Nanobody swaps against an actinomycete helix-turn-helix regulator

The target was a helix-turn-helix transcriptional regulator from Actinomycetes, possibly one domain of the full protein.

Target sequence: MTLMDTMTRPTLTRRERVVLARLDEEVTLEEIARELYVTRNTVKSQVRSVYRKLGISSRAEAVRAAKGLDLR

Starting nanobody, numbered sequentially along the chain: QVQLQESGGGLVQAGGSLRLSCAASEHLAFVNSLGWFRQAPGKEREFVAAIRLSDDSTYYADSVKGRFTISRDNAKRTQYLQMSSLKPEDTAVYYCAASLKRGITTDPSYYLYWGQGTQVTVSS

The two are predicted to dock like this:
Amino acid sequence: MTLMDTMTRPTLTRRERVVLARLDEEVTLEEIARELYVTRNTVKSQVRSVYRKLGISSRAEAVRAAKGLDLR
Amino acid sequence: QVQLQESGGGLVQAGGSLRLSCAASEHLAFVNSLGWFRQAPGKEREFVAAIRLSDDSTYYADSVKGRFTISRDNAKRTQYLQMSSLKPEDTAVYYCAASLKRGITTDPSYYLYWGQGTQVTVSS
């Protein structure tokens, strides 16, 4: 891999990182939406995008991903 | 979904060798390091070895240094753990894992993707 290849690899957007940082086993999408001043549908779309980009399917996996990315 | 699958485990006599393989179901675009952990009956899962994908630098637990070698083949999306001079205390279920963390870590809580494990039994 070249330096340019590493610079172009997929990343999470700022909003995706913010949403991912707030996910845990108990929080609802409505609670996250309220904290971020966006709609629940916006949060749901962001969660779906994060899950797709990371290849995950559960809240437990999302929590581990956030820890690995130093978002917590 | 990303899936990891270990192979190559089995029964071996003390002093023997085994090579474990770990294949990924797809390209690991966000992954920065690969590792191996093991868990013996009644013990906690412990770190064995890791390799950083950016430069292939490696790190080993003290208990396996000089005996185990981690490597990878990016084209095959496979990592390997070459185990030599095996001892009965190396008996465990071995797990491959992958981390999004930029640096190597020995803490299993930083590893996102995990295999199901392969048994290694070293007889005396």
């Amino acid at each position: 891999m070249t330096l340019m290849d590493t610079m172009t690899r997929p990343t999470l957007t700022r909003r995706e990182r913010v949403v991912l940082a707030r996910l845990d086993e108990e929080v609802t999408l409505e609670e996250i939406a309220r904290e971020l001043y966006v709609t629940r549908n916006t949060v749901k779309s962001q969660v779906r995008s994060v899950y797709r980009k990371l290849g995950i399917s559960s809240r437990a996996e999302a929590v581990r991903a956030a820890k690995g990315l130093d978002l917590r | 979904q990303v899936q990891l699958q270990e192979s190559g485990g089995g029964l071996v006599q003390a002093g023997g060798s085994l090579r474990l393989s770990c294949a990924a179901s797809e390209h690991l675009a966000f992954v920065n390091s690969l590792g191996w952990f093991r868990q013996a009956p009644g013990k906690e899962r412990e770190f064995v070895a890791a390799i950083r994908l950016s430069d292939d630098s490696t790190y080993y637990a003290d208990s396996v240094k000089g005996r185990f070698t981690i490597s990878r083949d990016n084209a095959k999306r496979t990592q390997y753990l070459q185990m030599s001079s095996l001892k009965p205390e190396d008996t465990a279920v071995y797990y491959c894992a992958a981390s999004l963390k930029r640096g190597i870590t020995t803490d299993p809580s930083y590893y996102l993707y995990w295999g199901q494990g392969t048994q290694v039994t070293v007889s005396s």

All structures and binding changes here were predicted by computation, and none was observed experimentally.

The first mutant changed the nanobody's phenylalanine 30 to lysine in CDR1 and leucine 112 to phenylalanine in CDR3. Neither had known contacts, since the starting design could not be placed reliably on the target. With these swaps, the predicted grip was looser. The mutant could not be placed either, so the start remained the current lead.

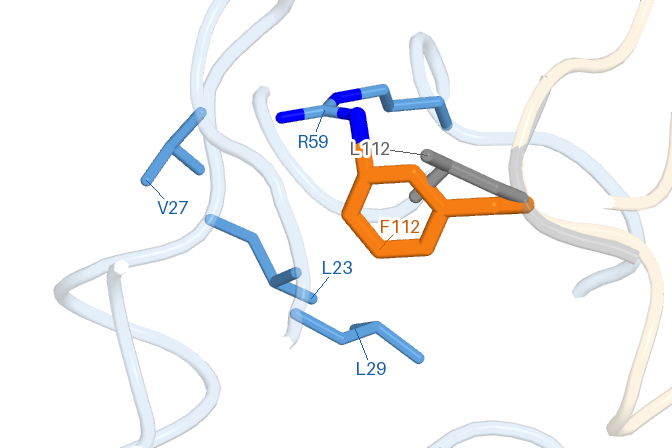
Leucine 112 to phenylalanine near target Leu23, Val27, Leu29 and Arg59, with the old binder overlaid on the new pose (old side chain gray, new orange, target blue). The close-ups each come from a single predicted structure, whose polar contacts are dashed; some don't hold up in repeat predictions, and the text doesn't count them.

Alanine 29 to tryptophan replaced a small CDR1 residue, also without known contacts. In the model, the swap appeared to boost binding greatly. Trp29 lay against target Arg9 and Pro10 and made a backbone hydrogen bond to Arg9. Its broad ring probably gave this target loop a surface that a methyl group could not supply. This mutant became the current lead.

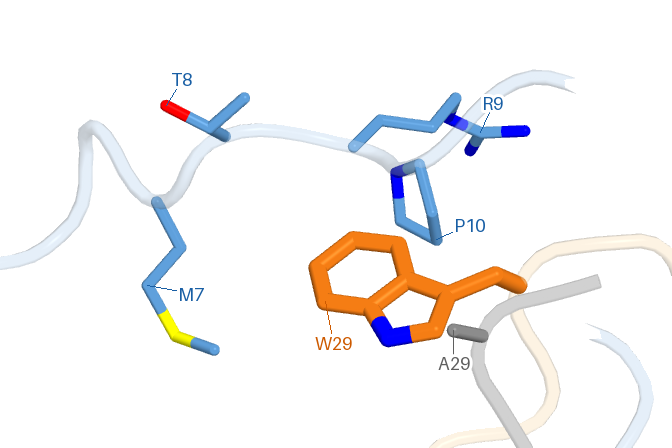
Alanine 29 to tryptophan, with target Met7, Thr8, Arg9 and Pro10.

Phenylalanine 30 to tryptophan enlarged a ring nestled among target Pro10, Thr11, Leu12, Lys53 and Leu54. According to the prediction, the mutant bound worse than the current lead. Trp30 reached Arg9 and hydrogen-bonded to the Lys53 backbone, but the nanobody's Trp29 lost its bond to Arg9. The larger ring may have unsettled its neighbor.

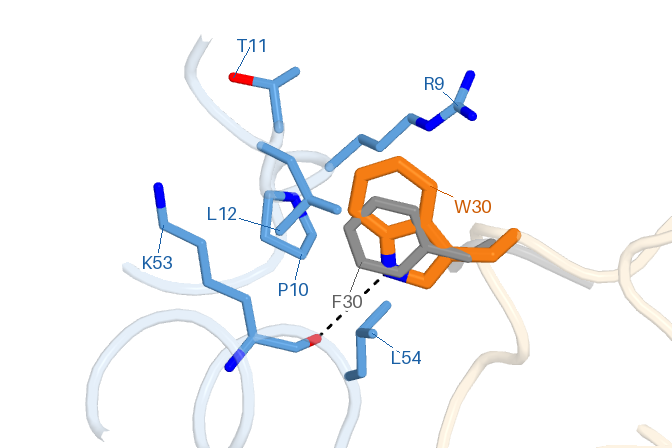
Phenylalanine 30 to tryptophan, with target Arg9 through Leu12, Lys53 and Leu54.

Leucine 112 to lysine altered a side chain resting on target Ile56, Glu61 and Ala65. Against the current lead, the predicted hold was far looser, and no reliable placement emerged. Although Glu61 offered an opposite charge, the site probably needed nonpolar contact more.

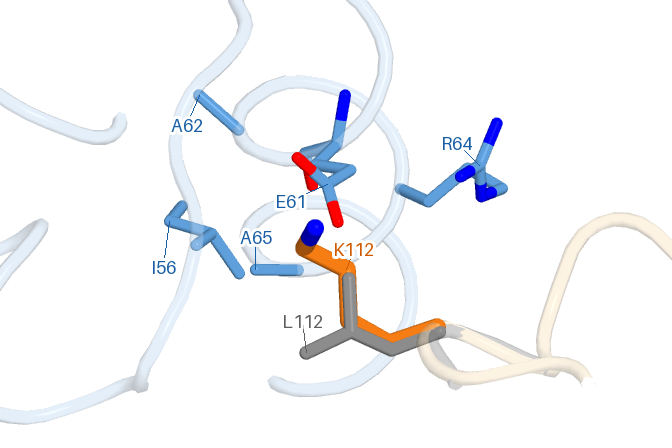
Leucine 112 to lysine, overlaid on the earlier pose, with target Ile56, Glu61, Arg64 and Ala65.

Phenylalanine 30 to glutamine was paired with lysine 101 to tyrosine in CDR3. Phe30 filled the patch around target Leu12 and Leu54, while Lys101 only grazed Gly68. Once both were swapped, the nanobody was expected to grip much more loosely. Its position became uncertain, plausibly through loss of the ring at 30, though the two effects could not be separated.

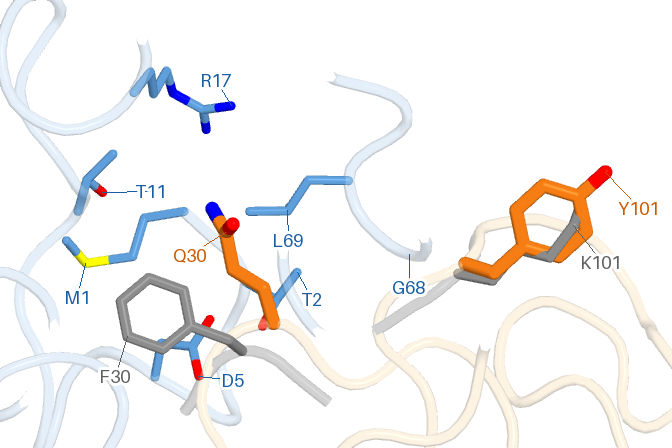
Phenylalanine 30 to glutamine and lysine 101 to tyrosine, with target residues including Thr11, Arg17, Gly68 and Leu69.

Another mutant combined phenylalanine 30 to glutamate, at the same patch, with tyrosine 113 to phenylalanine in CDR3. Tyr113 hydrogen-bonded to the backbone of target Leu54. The pair appeared to compromise predicted binding severely and left no dependable structure. A charge on a largely nonpolar patch and the loss of the tyrosine hydroxyl could each have contributed.

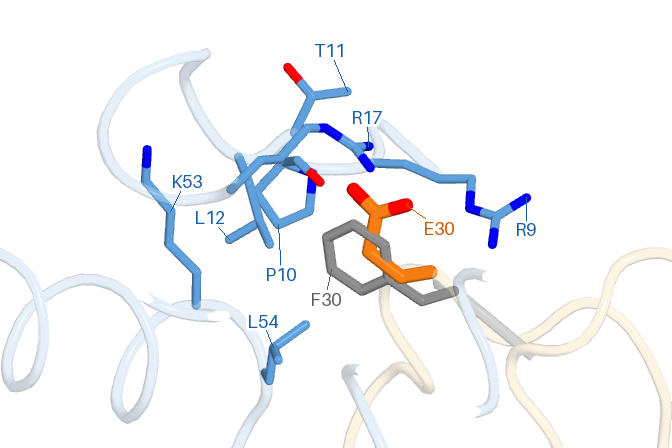
Phenylalanine 30 to glutamate, with target Arg9 through Leu12, Arg17, Lys53 and Leu54.

Serine 109 to asparagine and tyrosine 113 to serine changed two CDR3 residues that hydrogen-bonded to target Lys67 and the Leu54 backbone, respectively. The prediction had this mutant binding far worse than the current lead, with no clear placement. Serine kept a hydroxyl at 113 but was probably too short to reach Leu54, and the asparagine's share was unknown.

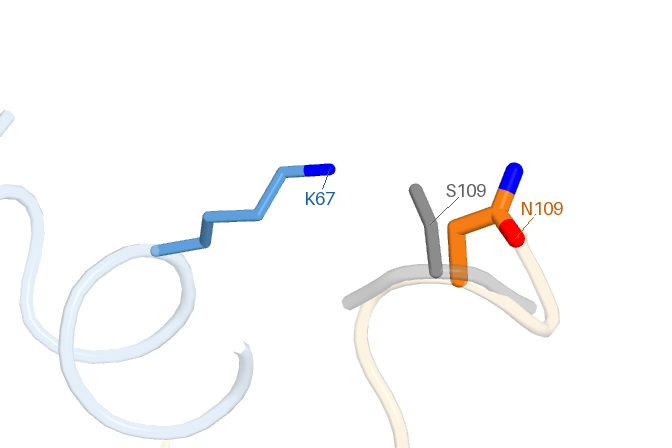
Serine 109 to asparagine, with target Lys67.

Phenylalanine 30 to leucine came with serine 109 to tyrosine, replacing the ring on the target's Leu12 patch and the partner of its Lys67. The modelled hold was much looser than the current lead's. Leu30 touched only Leu12 and Leu54, while Tyr109 leaned on Arg64 and Lys67 and made a backbone hydrogen bond to Arg64. These gains perhaps could not offset the reduced coverage at 30 and the lost Lys67 bond.

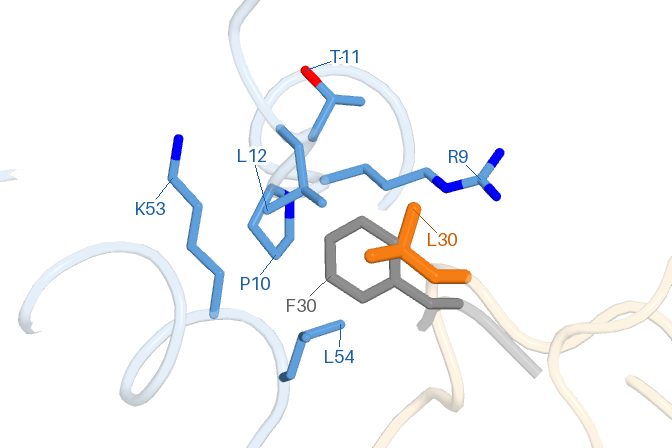
Phenylalanine 30 to leucine, with target Arg9 through Leu12, Lys53 and Leu54.

Tyrosine 110 to phenylalanine and tyrosine 113 to arginine altered a CDR3 ring lying against target Lys67 and the partner of the Leu54 backbone. With both in place, the computed grip was far weaker and the arrangement unresolved. Arginine was the more drastic chemical change, but neither swap was tested alone.

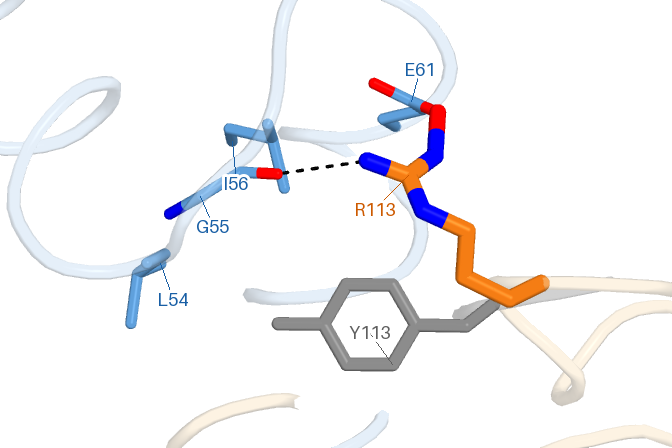
Tyrosine 113 to arginine, with target Leu54, Gly55, Ile56 and Glu61.

Serine 109 to glutamate put an acid in place of the hydroxyl bonded to target Lys67. In the model, the swap appeared neutral. Glu109 formed a salt bridge with Lys67, which may have been worth little more than the hydrogen bond once the cost of shedding water was paid. The current lead stayed.

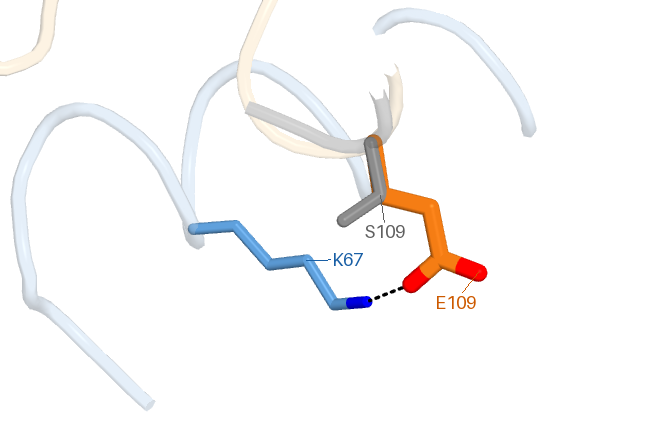
Serine 109 to glutamate, with target Lys67.

Serine 109 to threonine and tyrosine 110 to glutamate changed two residues that both met target Lys67. The mutant was predicted to bind worse than the current lead. Thr109 kept the hydrogen bond, but Glu110 made no lasting contact. The nanobody's Lys101 gained a salt bridge with target Asp70, and Leu112 a backbone hydrogen bond to Arg64. Losing the ring at 110 may have outweighed both.

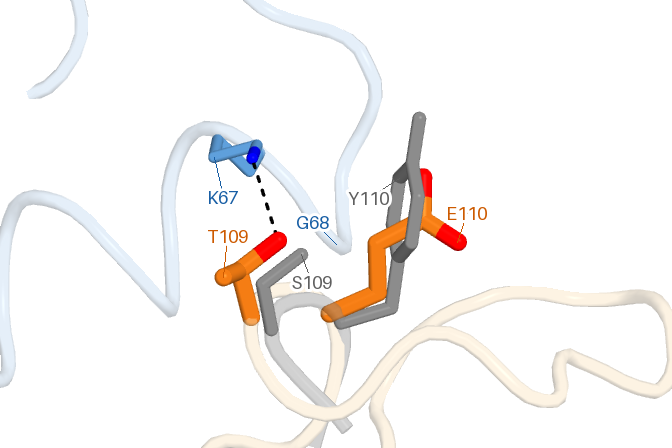
Serine 109 to threonine and tyrosine 110 to glutamate, with target Lys67 and Gly68.

Phenylalanine 30 to aspartate accompanied leucine 100 to isoleucine in CDR3. Phe30 covered the target's Leu12 patch, and Leu100 sat against its Ala65, Gly68 and Leu69. Beside the current lead, the predicted hold was far looser, and the complex was poorly defined. A short acid was likely a bad match for the patch, though isoleucine's branching could also have mattered.

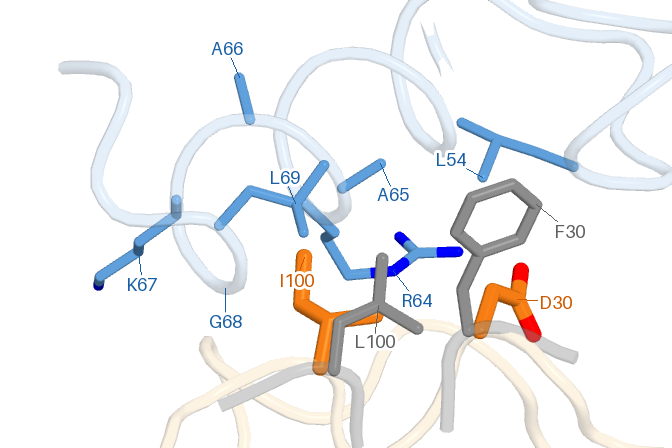
Phenylalanine 30 to aspartate and leucine 100 to isoleucine, overlaid on the earlier pose, with target Leu54 and Arg64 through Leu69.

Tryptophan 29 to proline and phenylalanine 30 to leucine replaced the adjacent rings spanning target Arg9 through Leu12, Lys53 and Leu54. After these swaps, the nanobody was expected to grip much less tightly. No trustworthy placement remained, probably because CDR1 had lost much of its contact surface.

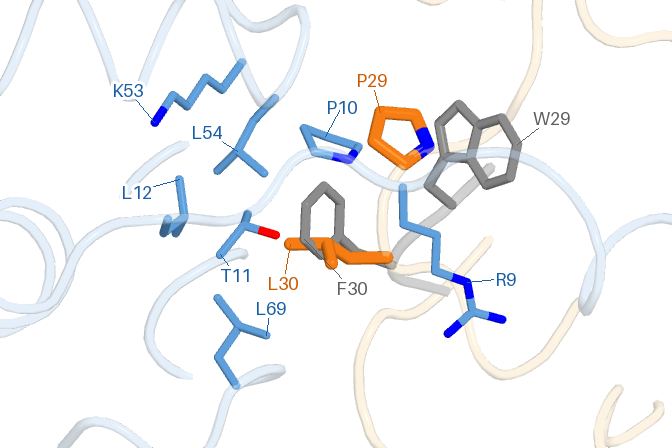
Tryptophan 29 to proline and phenylalanine 30 to leucine, with target Arg9 through Leu12, Lys53, Leu54 and Leu69.

Lysine 101 to serine shortened a residue that only brushed target Gly68. The swap appeared to compromise computed binding. Yet Ser101 settled against Gly68 with a hydrogen bond between the backbones, and the nanobody's Leu112 gained a backbone bond to target Arg64. These contacts did not explain the decline.

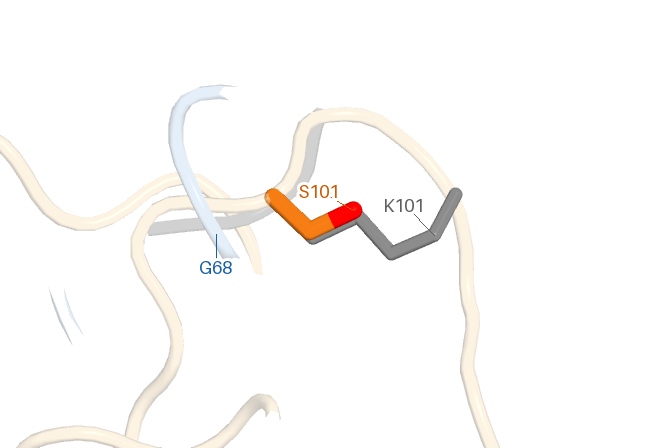
Lysine 101 to serine, with target Gly68.

Leucine 100 to proline was combined with arginine 102 to glutamate, also in CDR3. Leu100 touched target Ala65, Gly68 and Leu69, whereas Arg102 had no stable partner. According to the prediction, the mutant bound better than the current lead, which it replaced. Pro100 retained Gly68 and Leu69, and Glu102 remained unengaged. The nanobody's Val2 and Lys101 now rested on target Gly55 and Gly68, respectively, and Leu112 made a backbone hydrogen bond to Arg64. Proline may have stiffened the loop, or glutamate may have suited the basic target, but neither was isolated.

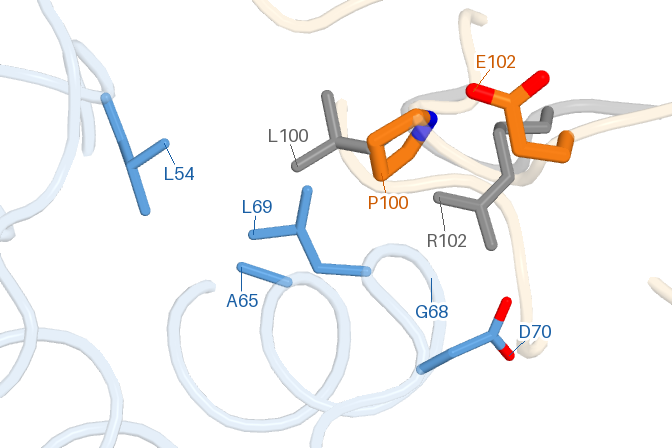
Leucine 100 to proline and arginine 102 to glutamate, with target Leu54, Ala65, Gly68, Leu69 and Asp70.

Proline 100 to glutamate and tyrosine 110 to lysine changed the residues lying on target Gly68 and Leu69 and on Lys67. Judged against the current lead, the modelled hold was far looser, with no credible placement. An acid beside Leu69 and a positive charge beside Lys67 were both plausible causes.

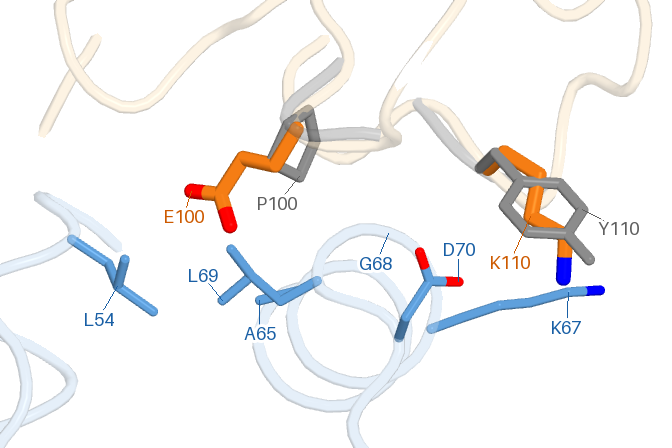
Proline 100 to glutamate and tyrosine 110 to lysine, overlaid on the earlier pose, with target Leu54, Ala65 and Lys67 through Asp70.

Tyrosine 111 to tryptophan and leucine 112 to isoleucine altered CDR3 neighbors whose backbones hydrogen-bonded to target Arg64. Leu112 also touched Glu61, Arg64 and Ala65. With both swaps, the predicted grip was tighter, and this mutant became the current lead. Both backbone bonds survived, Ile112's packing narrowed to Ala65, and the nanobody's Tyr110 additionally met target Gly68. The loop may have seated better, though the contacts offered little explanation.

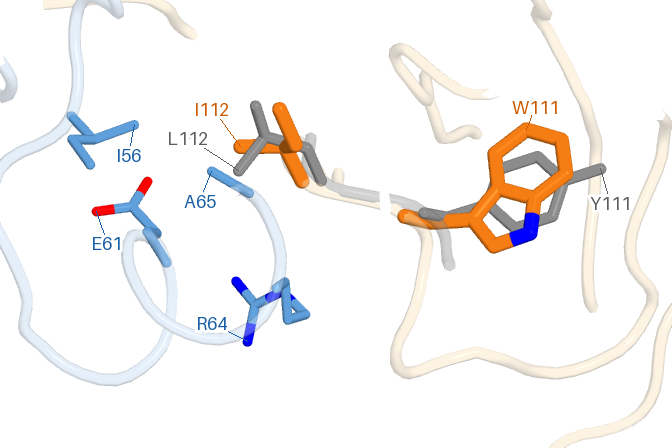
Tyrosine 111 to tryptophan and leucine 112 to isoleucine, with target Ile56, Glu61, Arg64 and Ala65.

Serine 109 to lysine went with tyrosine 110 to phenylalanine. Ser109 hydrogen-bonded to target Lys67, and Tyr110 covered Lys67 and Gly68. In the model, the pair appeared to compromise binding heavily. Phe110 kept both contacts, while Lys109 brought a positive charge close to Lys67, making repulsion and the lost bond the likelier causes.

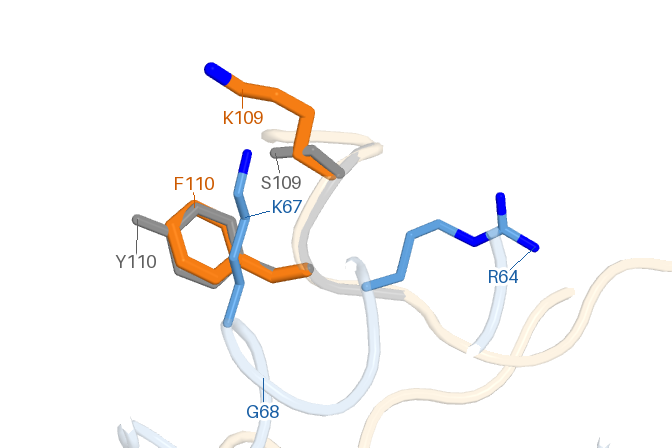
Serine 109 to lysine and tyrosine 110 to phenylalanine, with target Arg64, Lys67 and Gly68.

Phenylalanine 30 to tyrosine and proline 100 to aspartate changed the residues on the target's Leu12 patch and on its Gly68 and Leu69. The mutant was predicted to bind far worse than the current lead and could not be placed reliably. Both swaps added polarity at largely nonpolar contacts, so either could have been responsible.

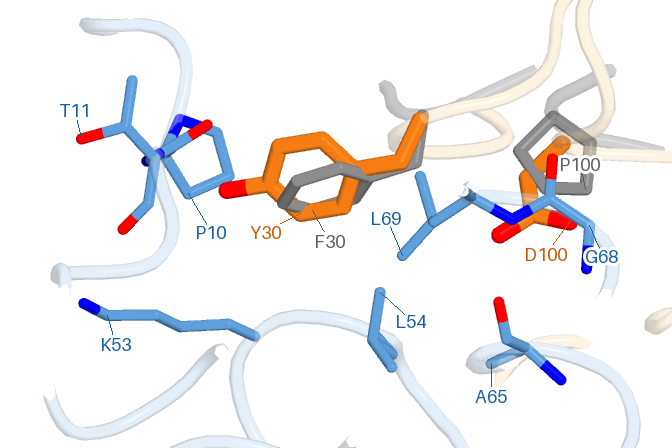
Phenylalanine 30 to tyrosine and proline 100 to aspartate, overlaid on the earlier pose, with target Pro10, Thr11, Lys53, Leu54, Ala65, Gly68 and Leu69.

The best design overall carried Trp29, Pro100, Glu102, Trp111 and Ile112, and was predicted to bind far better than the start, with a confidently modelled interface.

Final sequence: QVQLQESGGGLVQAGGSLRLSCAASEHLWFVNSLGWFRQAPGKEREFVAAIRLSDDSTYYADSVKGRFTISRDNAKRTQYLQMSSLKPEDTAVYYCAASPKEGITTDPSYWIYWGQGTQVTVSS

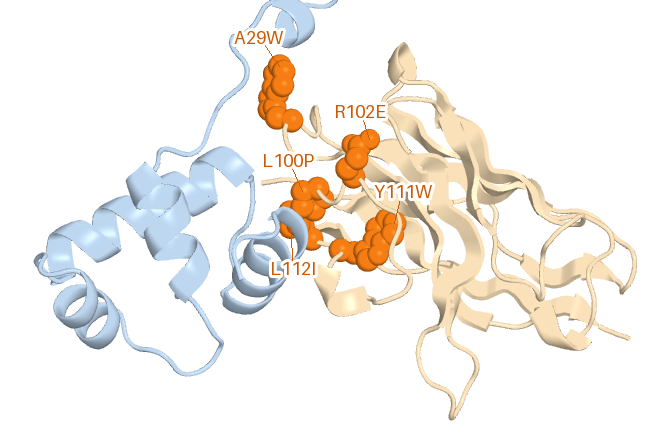
The whole final complex, with the target pale blue, the nanobody pale orange and the side chains that differ from the start as orange spheres.

The predictions favored two aromatic anchors in CDR1: Trp29 against target Arg9 and Pro10, and Phe30 on the patch around Leu12 and Leu54. In CDR3, they favored compact nonpolar residues at 100 and 112, facing target Leu69 and Ala65, with the backbones of Trp111 and Ile112 bonded to Arg64. Target Lys67 was best served by serine or glutamate at 109 and a ring at 110. Lys101 paired with target Asp70 and Tyr113 bonded to the Leu54 backbone, while framework Gln1 and Val2 hydrogen-bonded to target Ser57 and Gly55, respectively.

The predictions disfavored replacing Phe30 or Tyr113, charging positions 100 or 112, and placing lysine near target Lys67, although much of that evidence came from paired swaps. Extra contacts alone did not reliably improve predicted binding.